Biochemist: The target is a DUF1364 family protein from Pseudomonadota, and the binder is a 68-residue minibinder.

Target sequence: MIISKKLRESAGHPDARCMLNIAGVCPDHTESKTAGNMLCHVRLIGEVGGGQKPDDISACFGCGPCHRVFDSNGTTSVLSDEDWMFYALRGVTRTLRWWYEHGFLTIKGAA

Starting binder: HDDDRLLRDFLEEATEILNKADPEERLEDLLTFFEKFLDKFPGSDPSVMNDFFRRFMRLIKKIVEVEE

Here is the predicted structure of the unmutated complex.
């Protein structure tokens, strides 16, 4: 379990953007930053009750519109389970790359 | 099963990536490999994809530290 205020606050970084980019939900791509970009924790499909706390590294950036669709308990009338999982995995990968590029993550043993 | 083969292939390639001498190549290659994996298997069974996600995050946590 990783808990990090820096990771949670990184969603407000000037260069941060939505990484979910859900088709038909995410706002226009005109390069204006979407208001309400936040760190969206991944709650895996079928895992109800939250017996496991999601950690802050198991998460992705999401704008307000994408976050609302994503955070509907992994079962939603808007996204199939397959589509939800695709957007979740893609978002997490994009966010990890962004975190590394901006110095929020370092490589163990690189010293 | 096809799911077992996919997970086994993932673990084998991930192990090869983790054994690279240059630590920075490990992370970049793992992320690139995961992106390619996603292109192959959108819409896999949720239980399989949940297990895959957990394994992927476990590997990430082995190679990175979060800056304070």
């Amino acid at each position: 379990m990783i808990i990090s205020k820096k990771l949670r606050e990184s969603a407000g970084h000037p260069d941060a953007r939505c990484m979910l980019n859900i088709a038909g939900v995410c706002p226009d791509h005109t390069e204006s930053k979407t208001a309400g970009n936040m760190l969206c924790h991944v709650r895996l499909i079928g895992e109800v009750g939250g017996g496991q706390k999601p950690d802050d590294i198991s998460a992705c950036f999401g704008c307000g519109p994408c976050h609302r669709v994503f955070d509907s308990n992994g079962t939603t009338s808007v996204l199939s389970d397959e589509d939800w999982m695709f957007y979740a995995l893609r978002g997490v990968t994009r966010t990890l790359r962004w975190w590394y590029e901006h110095g929020f993550l370092t490589i163990k043993g690189a010293a | 099963h096809d799911d077992d083969r996919l997970l086994r292939d993932f673990l084998e390639e991930a192990t090869e990536i983790l054994n690279k001498a240059d630590p920075e190549e490990r992370l970049e290659d793992l992320l690139t490999f995961f992106e390619k994996f996603l292109d192959k298997f959108p819409g896999s069974d949720p239980s399989v994809m949940n297990d895959f996600f957990r394994r992927f995050m476990r590997l990430i946590k082995k190679i990175v530290e979060v800056e304070e």

What does the site look like?

Structural biologist: Binder helices 2 and 3 cover a largely hydrophobic surface that includes target L44, L89, T93 and L96, bordered by charged target E47, D55 and R97. The binder's tail pairs with the target backbone from F104 to K108. All structures and outcomes here are computed, so experiments might show something different.

Biochemist: Taking the start as our working design, do the binder substitutions F56K, I60W and K61W gain affinity?

Structural biologist: No, predicted affinity falls sharply. Lysine at 56 loses phenylalanine's contact with target L96. Both tryptophans reach target L105, but position 61 gives up its salt bridge to target D55. The added bulk apparently cannot compensate.

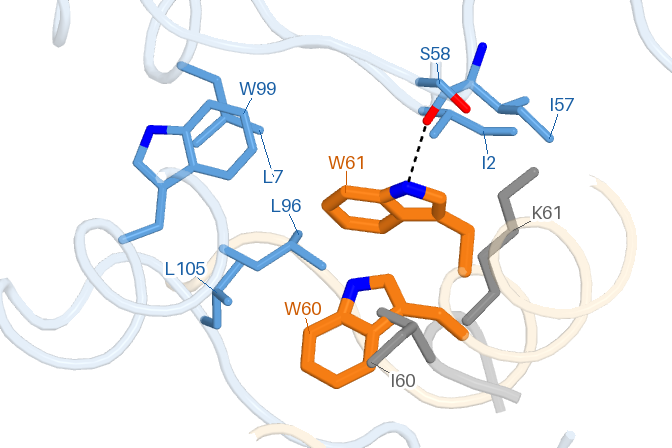
K61W and I60W near target I57, L96, W99 and L105, with old side chains gray, new ones orange and target residues blue. These views use one predicted model apiece and draw its polar contacts as dashes; some don't hold up in repeat predictions, and the text doesn't count them.

Biochemist: Do L31K, S44N and E67F sacrifice binding strength?

Structural biologist: Yes, a great deal in the prediction. Binder L31 lay against target T93, L96 and R97, whereas lysine finds no stable partner, and the binder shifts. Position 44 stays peripheral, and F67 adds contact with target G103 and L105. Putting a charge in a packing position is the likeliest problem.

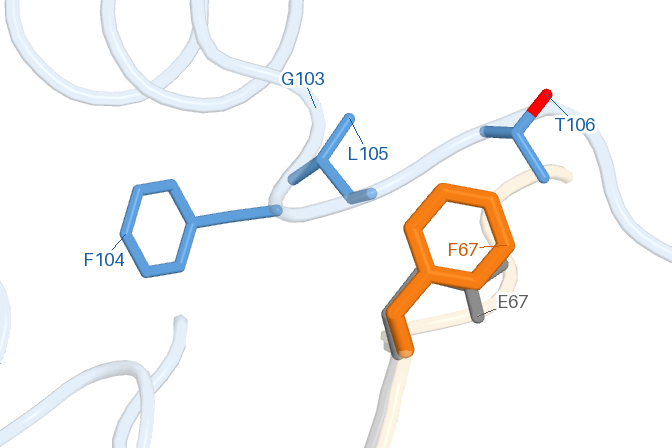
E67F beside target G103, F104, L105 and T106.

Biochemist: Do F34I, N50Y, F53V and I63M hurt binding?

Structural biologist: Yes, they hurt modelled binding. Binder F53 reached target V42, L44, S58, L89 and V92; valine keeps only L44 and L89, probably leaving the pocket underfilled. Tyrosine at 50 adds target M85, while positions 34 and 63 keep their partners.

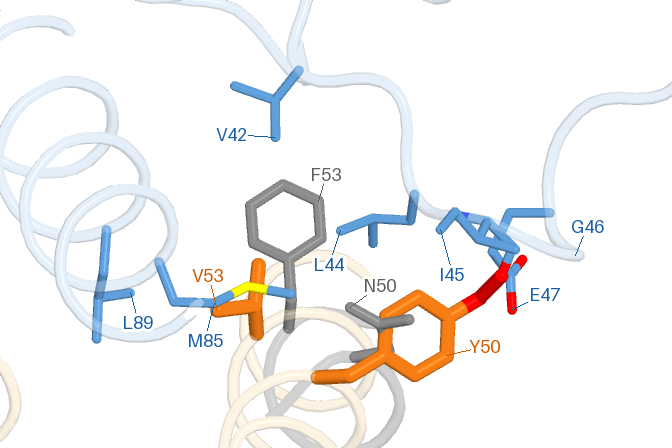
N50Y and F53V among target V42, L44, I45, M85 and L89.

Biochemist: Does the P23V, L27H, L31I, F34L variant retain, exceed or fall short of the working design's binding?

Structural biologist: It is predicted to fall far short. Positions 23 and 27 release the region around target Y100 and I107, while 31 and 34 only graze target T93 and L89. Much of helix 2 loses its hold.

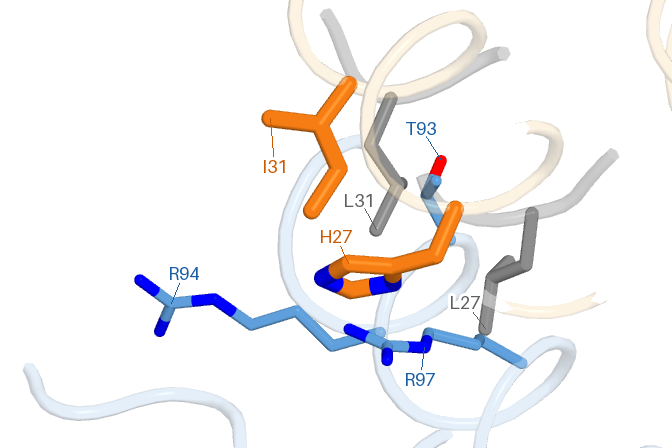
L31I and L27H near target T93, R94 and R97, with the old binder overlaid on the new pose.

Biochemist: Is F34I with L38I and M49L a gain-of-affinity combination?

Structural biologist: No, computed affinity is about unchanged. Position 34 loses target T93, 38 gains target F86, and 49 still meets target M85. These hydrophobic exchanges seem tolerable together, but are not carried forward.

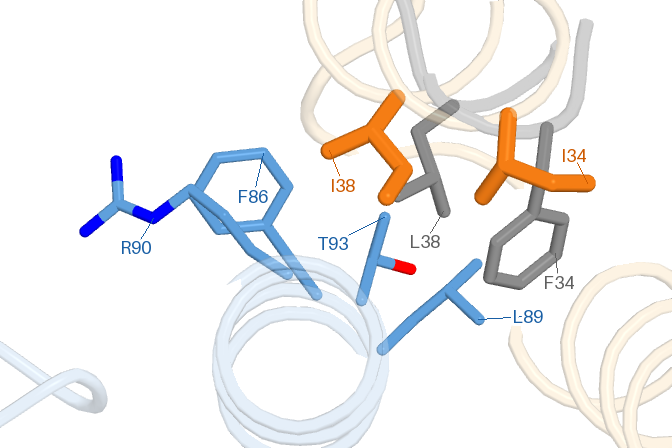
L38I and F34I beside target F86, L89, R90 and T93.

Biochemist: Do F52L, K61R and V66P sacrifice strength?

Structural biologist: No, predicted strength is preserved. Position 52 has no lasting target contact either way. Arginine at 61 keeps the bridge to target D55 and trades packing for a hydrogen bond to target S58. Proline at 66 exchanges target L7 and L105 for S4. The working design stays.

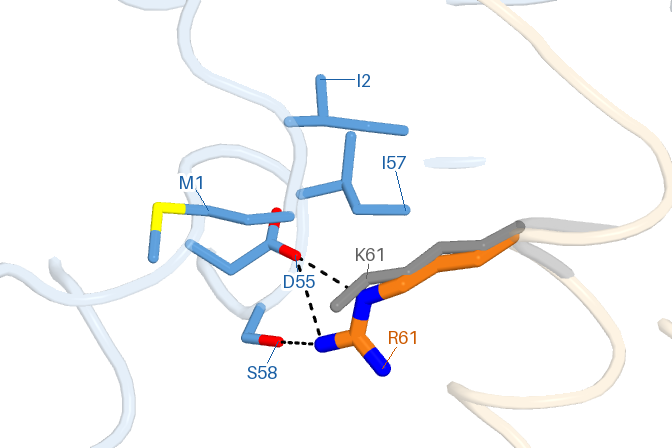
K61R near target I2, D55, I57 and S58.

Biochemist: Do E28P, P46A, N50E and V66P hurt binding?

Structural biologist: No, they help in the prediction, and this becomes the working design. Position 28 trades its salt bridge with target R97 for packing against target Y100. Alanine at 46 leaves target I45 for D81 and E82, hydrogen bonding to the latter through the backbone. Binder E50 adds target M85, P66 swaps target L105 for S4, and binder F41 now reaches target L89. The helices may sit more snugly, though no single substitution can take the credit.

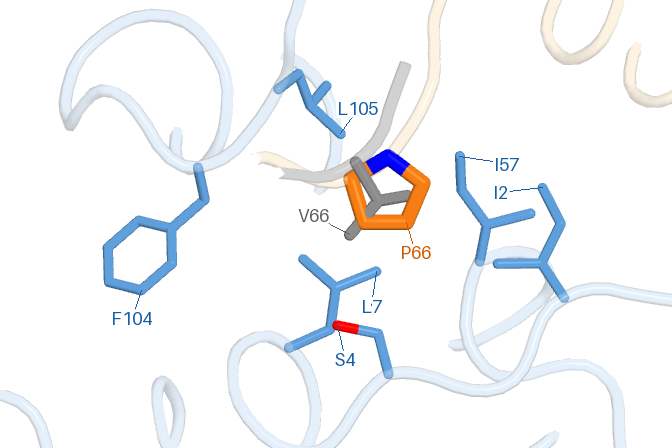
V66P near target I2, S4, L7 and L105.

Biochemist: Does adding L27F, E65R and E67A retain, exceed or fall short of that binding?

Structural biologist: It is predicted to exceed it, and all three are carried forward. Binder L27 touched only target Y100; phenylalanine also reaches target L96, L105 and I107, plausibly filling a hydrophobic recess. Position 65 moves its packing from target K108 to T106, and 67 trades a hydrogen bond to target T106 for contact with L105. Both keep their backbone pairing.

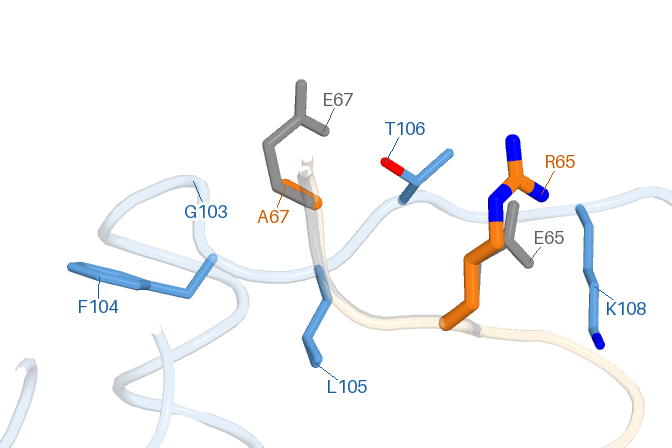
E67A and E65R along target F104, L105, T106 and K108.

Biochemist: Do T32D, P42K and M49L raise affinity?

Structural biologist: No, expected affinity drops steeply. The binder adopts a different pose, losing the hydrogen bond from 32 to target R97 and the packing of 42 and 49 around target F86. M49L was tolerated earlier, so its companions or the changed background may be responsible.

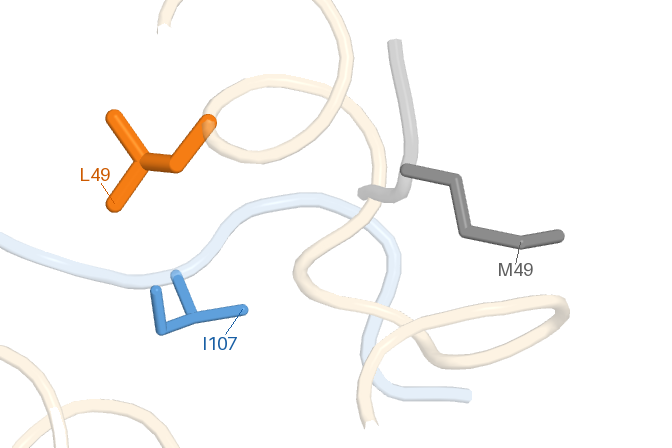
M49L and target I107, with the old binder overlaid on the new pose.

Biochemist: Do L38F, D45K and F53V sacrifice strength?

Structural biologist: Yes, the predicted loss is large. Lysine at 45 removes a like-charge pairing with target E82, and 38 trades target T93 for F86. But valine at 53 loses target V42, L44 and V92, again suggesting that this pocket needs a large side chain.

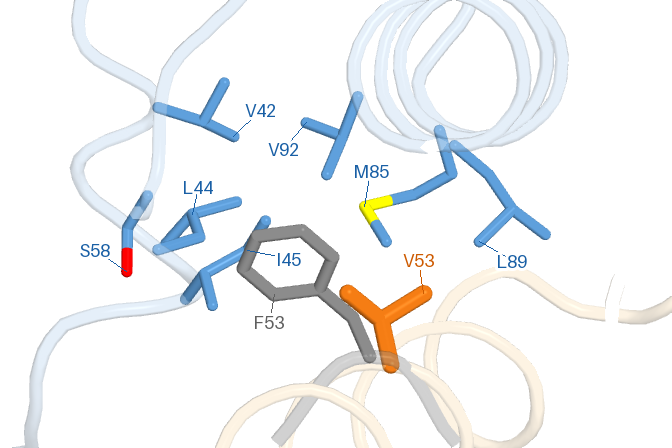
F53V among target V42, L44, M85, L89 and V92.

Biochemist: Do A46H, R54W and M57N hurt binding?

Structural biologist: Yes, modelled binding suffers badly. Position 46 loses its backbone hydrogen bond to target E82, and 54 its salt bridge to target E47. Asparagine at 57 hydrogen bonds to target S58, probably a poor exchange for methionine's packing against target I57, S58 and V92.

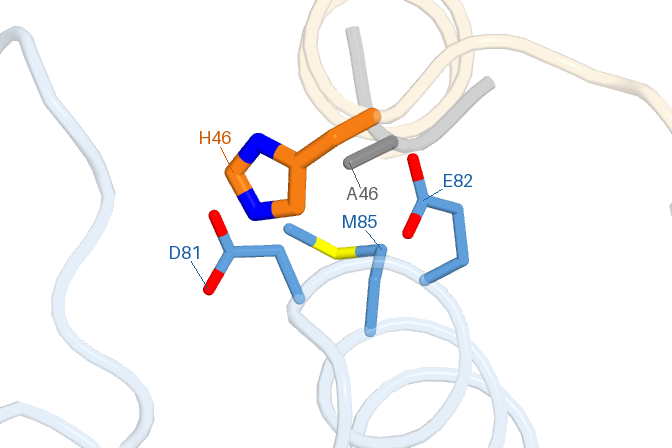
A46H beside target D81, E82 and M85.

Biochemist: How does the F34R, E35Y, L38W, I63V variant compare with the working design?

Structural biologist: Its predicted binding falls far short. Arginine at 34 hydrogen bonds to target T93 but brings charge beside hydrophobic target L89, which may be costly. Tyrosine at 35 replaces the salt bridge to target R97 with a hydrogen bond, and tryptophan at 38 leaves target R90 and T93 for F86. Position 63 keeps its backbone pairing.

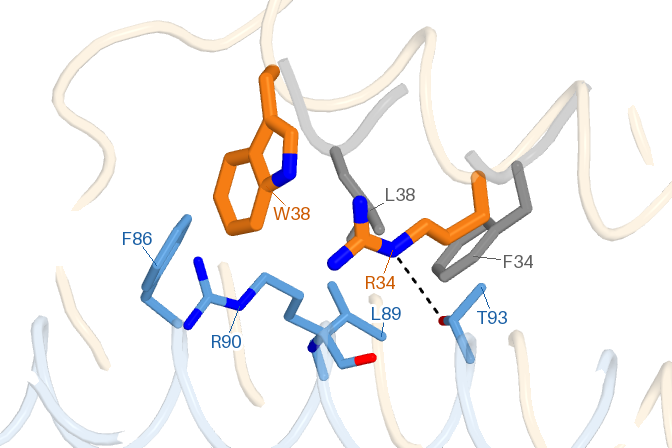
F34R and L38W against target F86, L89, R90 and T93.

Biochemist: Do E50F, R54F and R65Q bring a gain in affinity?

Structural biologist: No, they reduce computed affinity. Phenylalanine at 50 adds target W84 and M85, and glutamine at 65 stays paired with target T106. However, 54 loses its salt bridge to target E47, and binder F41 and P42 leave target F86. Those losses may outweigh the new packing.

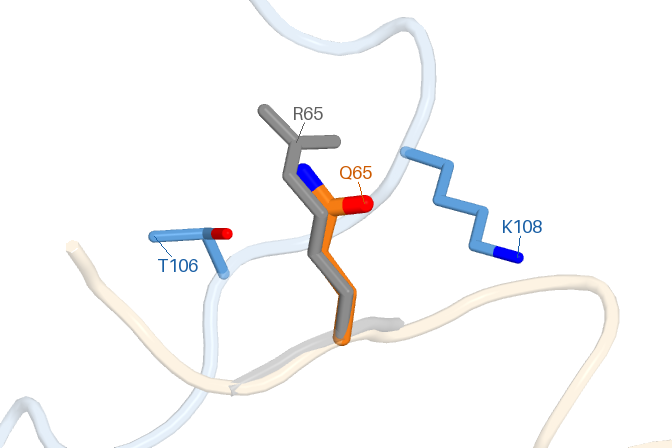
R65Q beside target T106 and K108.

Biochemist: Do R26H, L31K, L38H and F53I sacrifice strength?

Structural biologist: Yes, heavily in the prediction, although the binder cannot be placed reliably enough to read new contacts. Binder R26 had no steady partner, but L31, L38 and F53 all lay against the target helix bearing L89 and L96. Disturbing them together plausibly undermines the interface core.

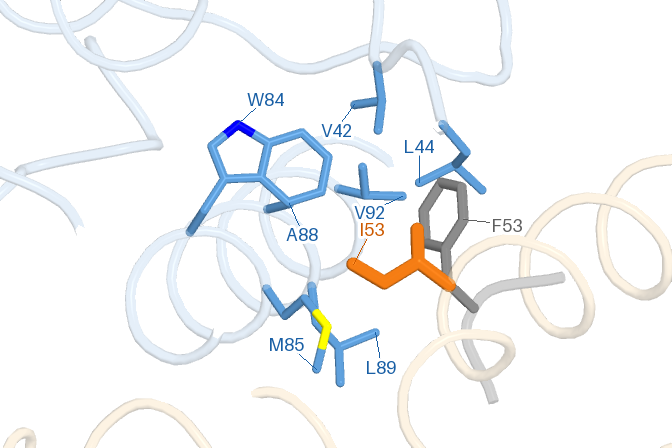
F53I with target V42, L44, M85, L89 and V92.

Biochemist: Do L31E, L38Y, F41H and K62R hurt binding?

Structural biologist: Yes, predicted binding is much weaker. Glutamate at 31 forms salt bridges to target R94 and R97 in place of leucine's packing. Position 38 moves toward target E82, 41 releases target F86 and L89, and 62 stays marginal. New charge pairs apparently cannot replace the hydrophobic face of helix 2.

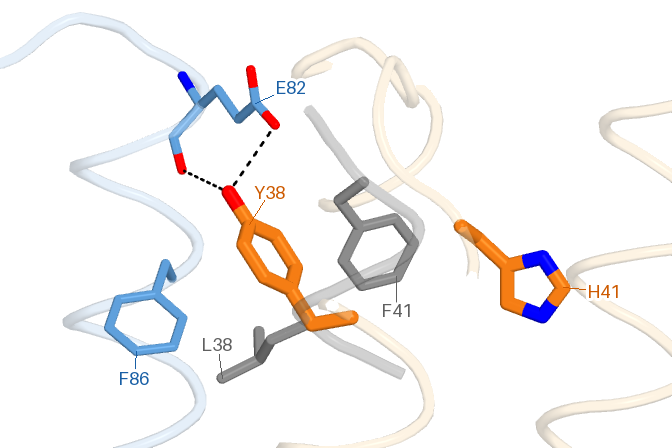
L38Y and F41H near target E82 and F86, with the old binder overlaid on the new pose.

Biochemist: Does F34V with L38Y and D45H retain, exceed or fall short of the working design's binding?

Structural biologist: It is expected to fall short. Tyrosine at 38 keeps leucine's partners, and histidine at 45 removes the negative charge near target E82. Valine at 34, though, only brushes target L89 and T93, perhaps being too short, and binder F41 and P42 lose target F86.

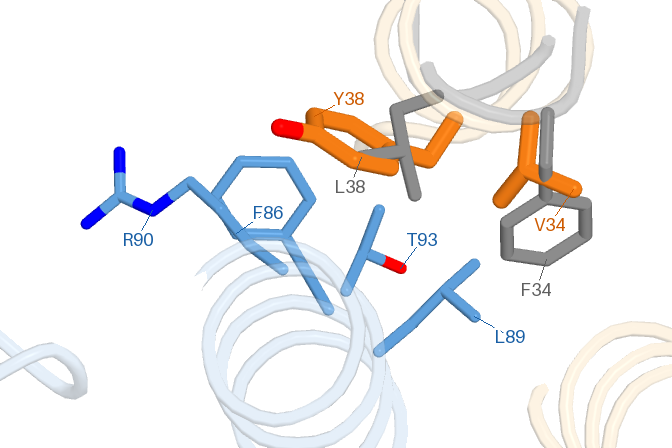
L38Y and F34V beside target F86, L89, R90 and T93.

Biochemist: Do E35D, P42N, A46V and K61E improve affinity?

Structural biologist: No, modelled affinity is greatly reduced. Glutamate at 61 puts a negative charge beside target D55, probably turning attraction into repulsion. Position 35 keeps its bridge to target R97 but loses T93, 46 loses its hydrogen bond to target E82, and 42 still touches target F86.

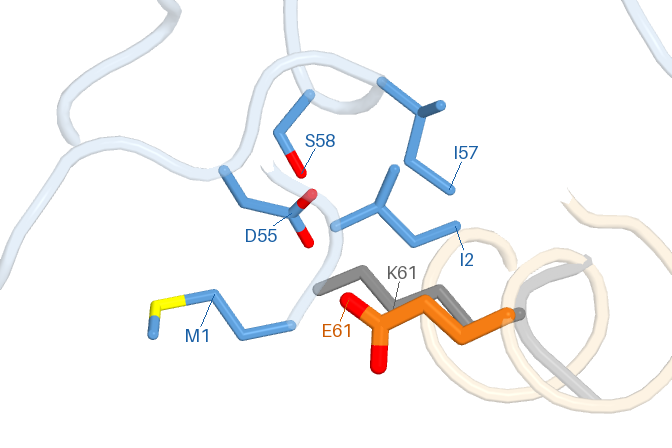
K61E near target I2, D55, I57 and S58.

Biochemist: Do F27E, F34I and I63L sacrifice strength?

Structural biologist: Yes, predicted strength drops severely. Glutamate at 27 abandons target L96, Y100, L105 and I107, and 34 also disengages, while 63 stays paired with target K108. Isoleucine at 34 was tolerated in one earlier variant, so charge at 27 is the stronger suspect.

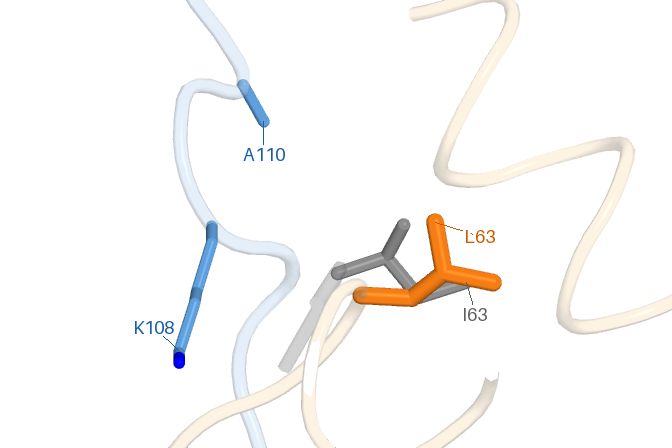
I63L beside target K108 and A110.

Biochemist: Which design comes out best overall?

Structural biologist: The one carrying L27F, E28P, P46A, N50E, E65R, V66P and E67A. It is predicted to bind better than the start, with a confidently modelled interface.

Final binder: HDDDRLLRDFLEEATEILNKADPEERFPDLLTFFEKFLDKFPGSDASVMEDFFRRFMRLIKKIVRPAE

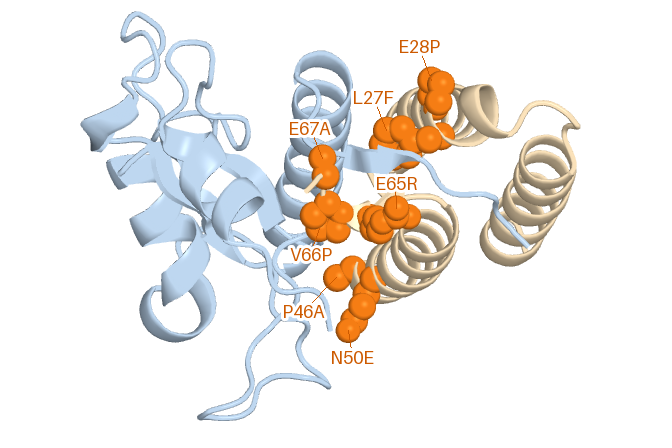
The whole final complex, with the target pale blue, the binder pale orange and side chains that differ from the start as orange spheres.

Biochemist: So what does this target want from a binder?

Structural biologist: Substitutions always came in groups, so individual preferences are inferences. The predictions favor a continuous hydrophobic face: binder F27 between target L96, Y100 and I107, binder L31 against target T93 and L96, and binder F53 in the pocket lined by target V42, L44 and V92. Nonpolar side chains at binder 34, 38, 41, 49, 56, 57 and 60 complete it, with some room for conservative exchange at 34, 38 and 49 in the starting background.

Around that face, they favor complementary charges: lysine or arginine at 61 for target D55, arginine at 54 for target E47, and glutamate at 35 for target R97. Alanine at 46 suits the approach to target E82. Binder 63, 65 and 67 pair through the backbone and keep that pairing with varied side chains.

The predictions argue against charge at binder 27, 31 or 34, a smaller side chain at 53, an acid at 61, and giving up the salt bridges at 35, 54 or 61 for aromatic bulk.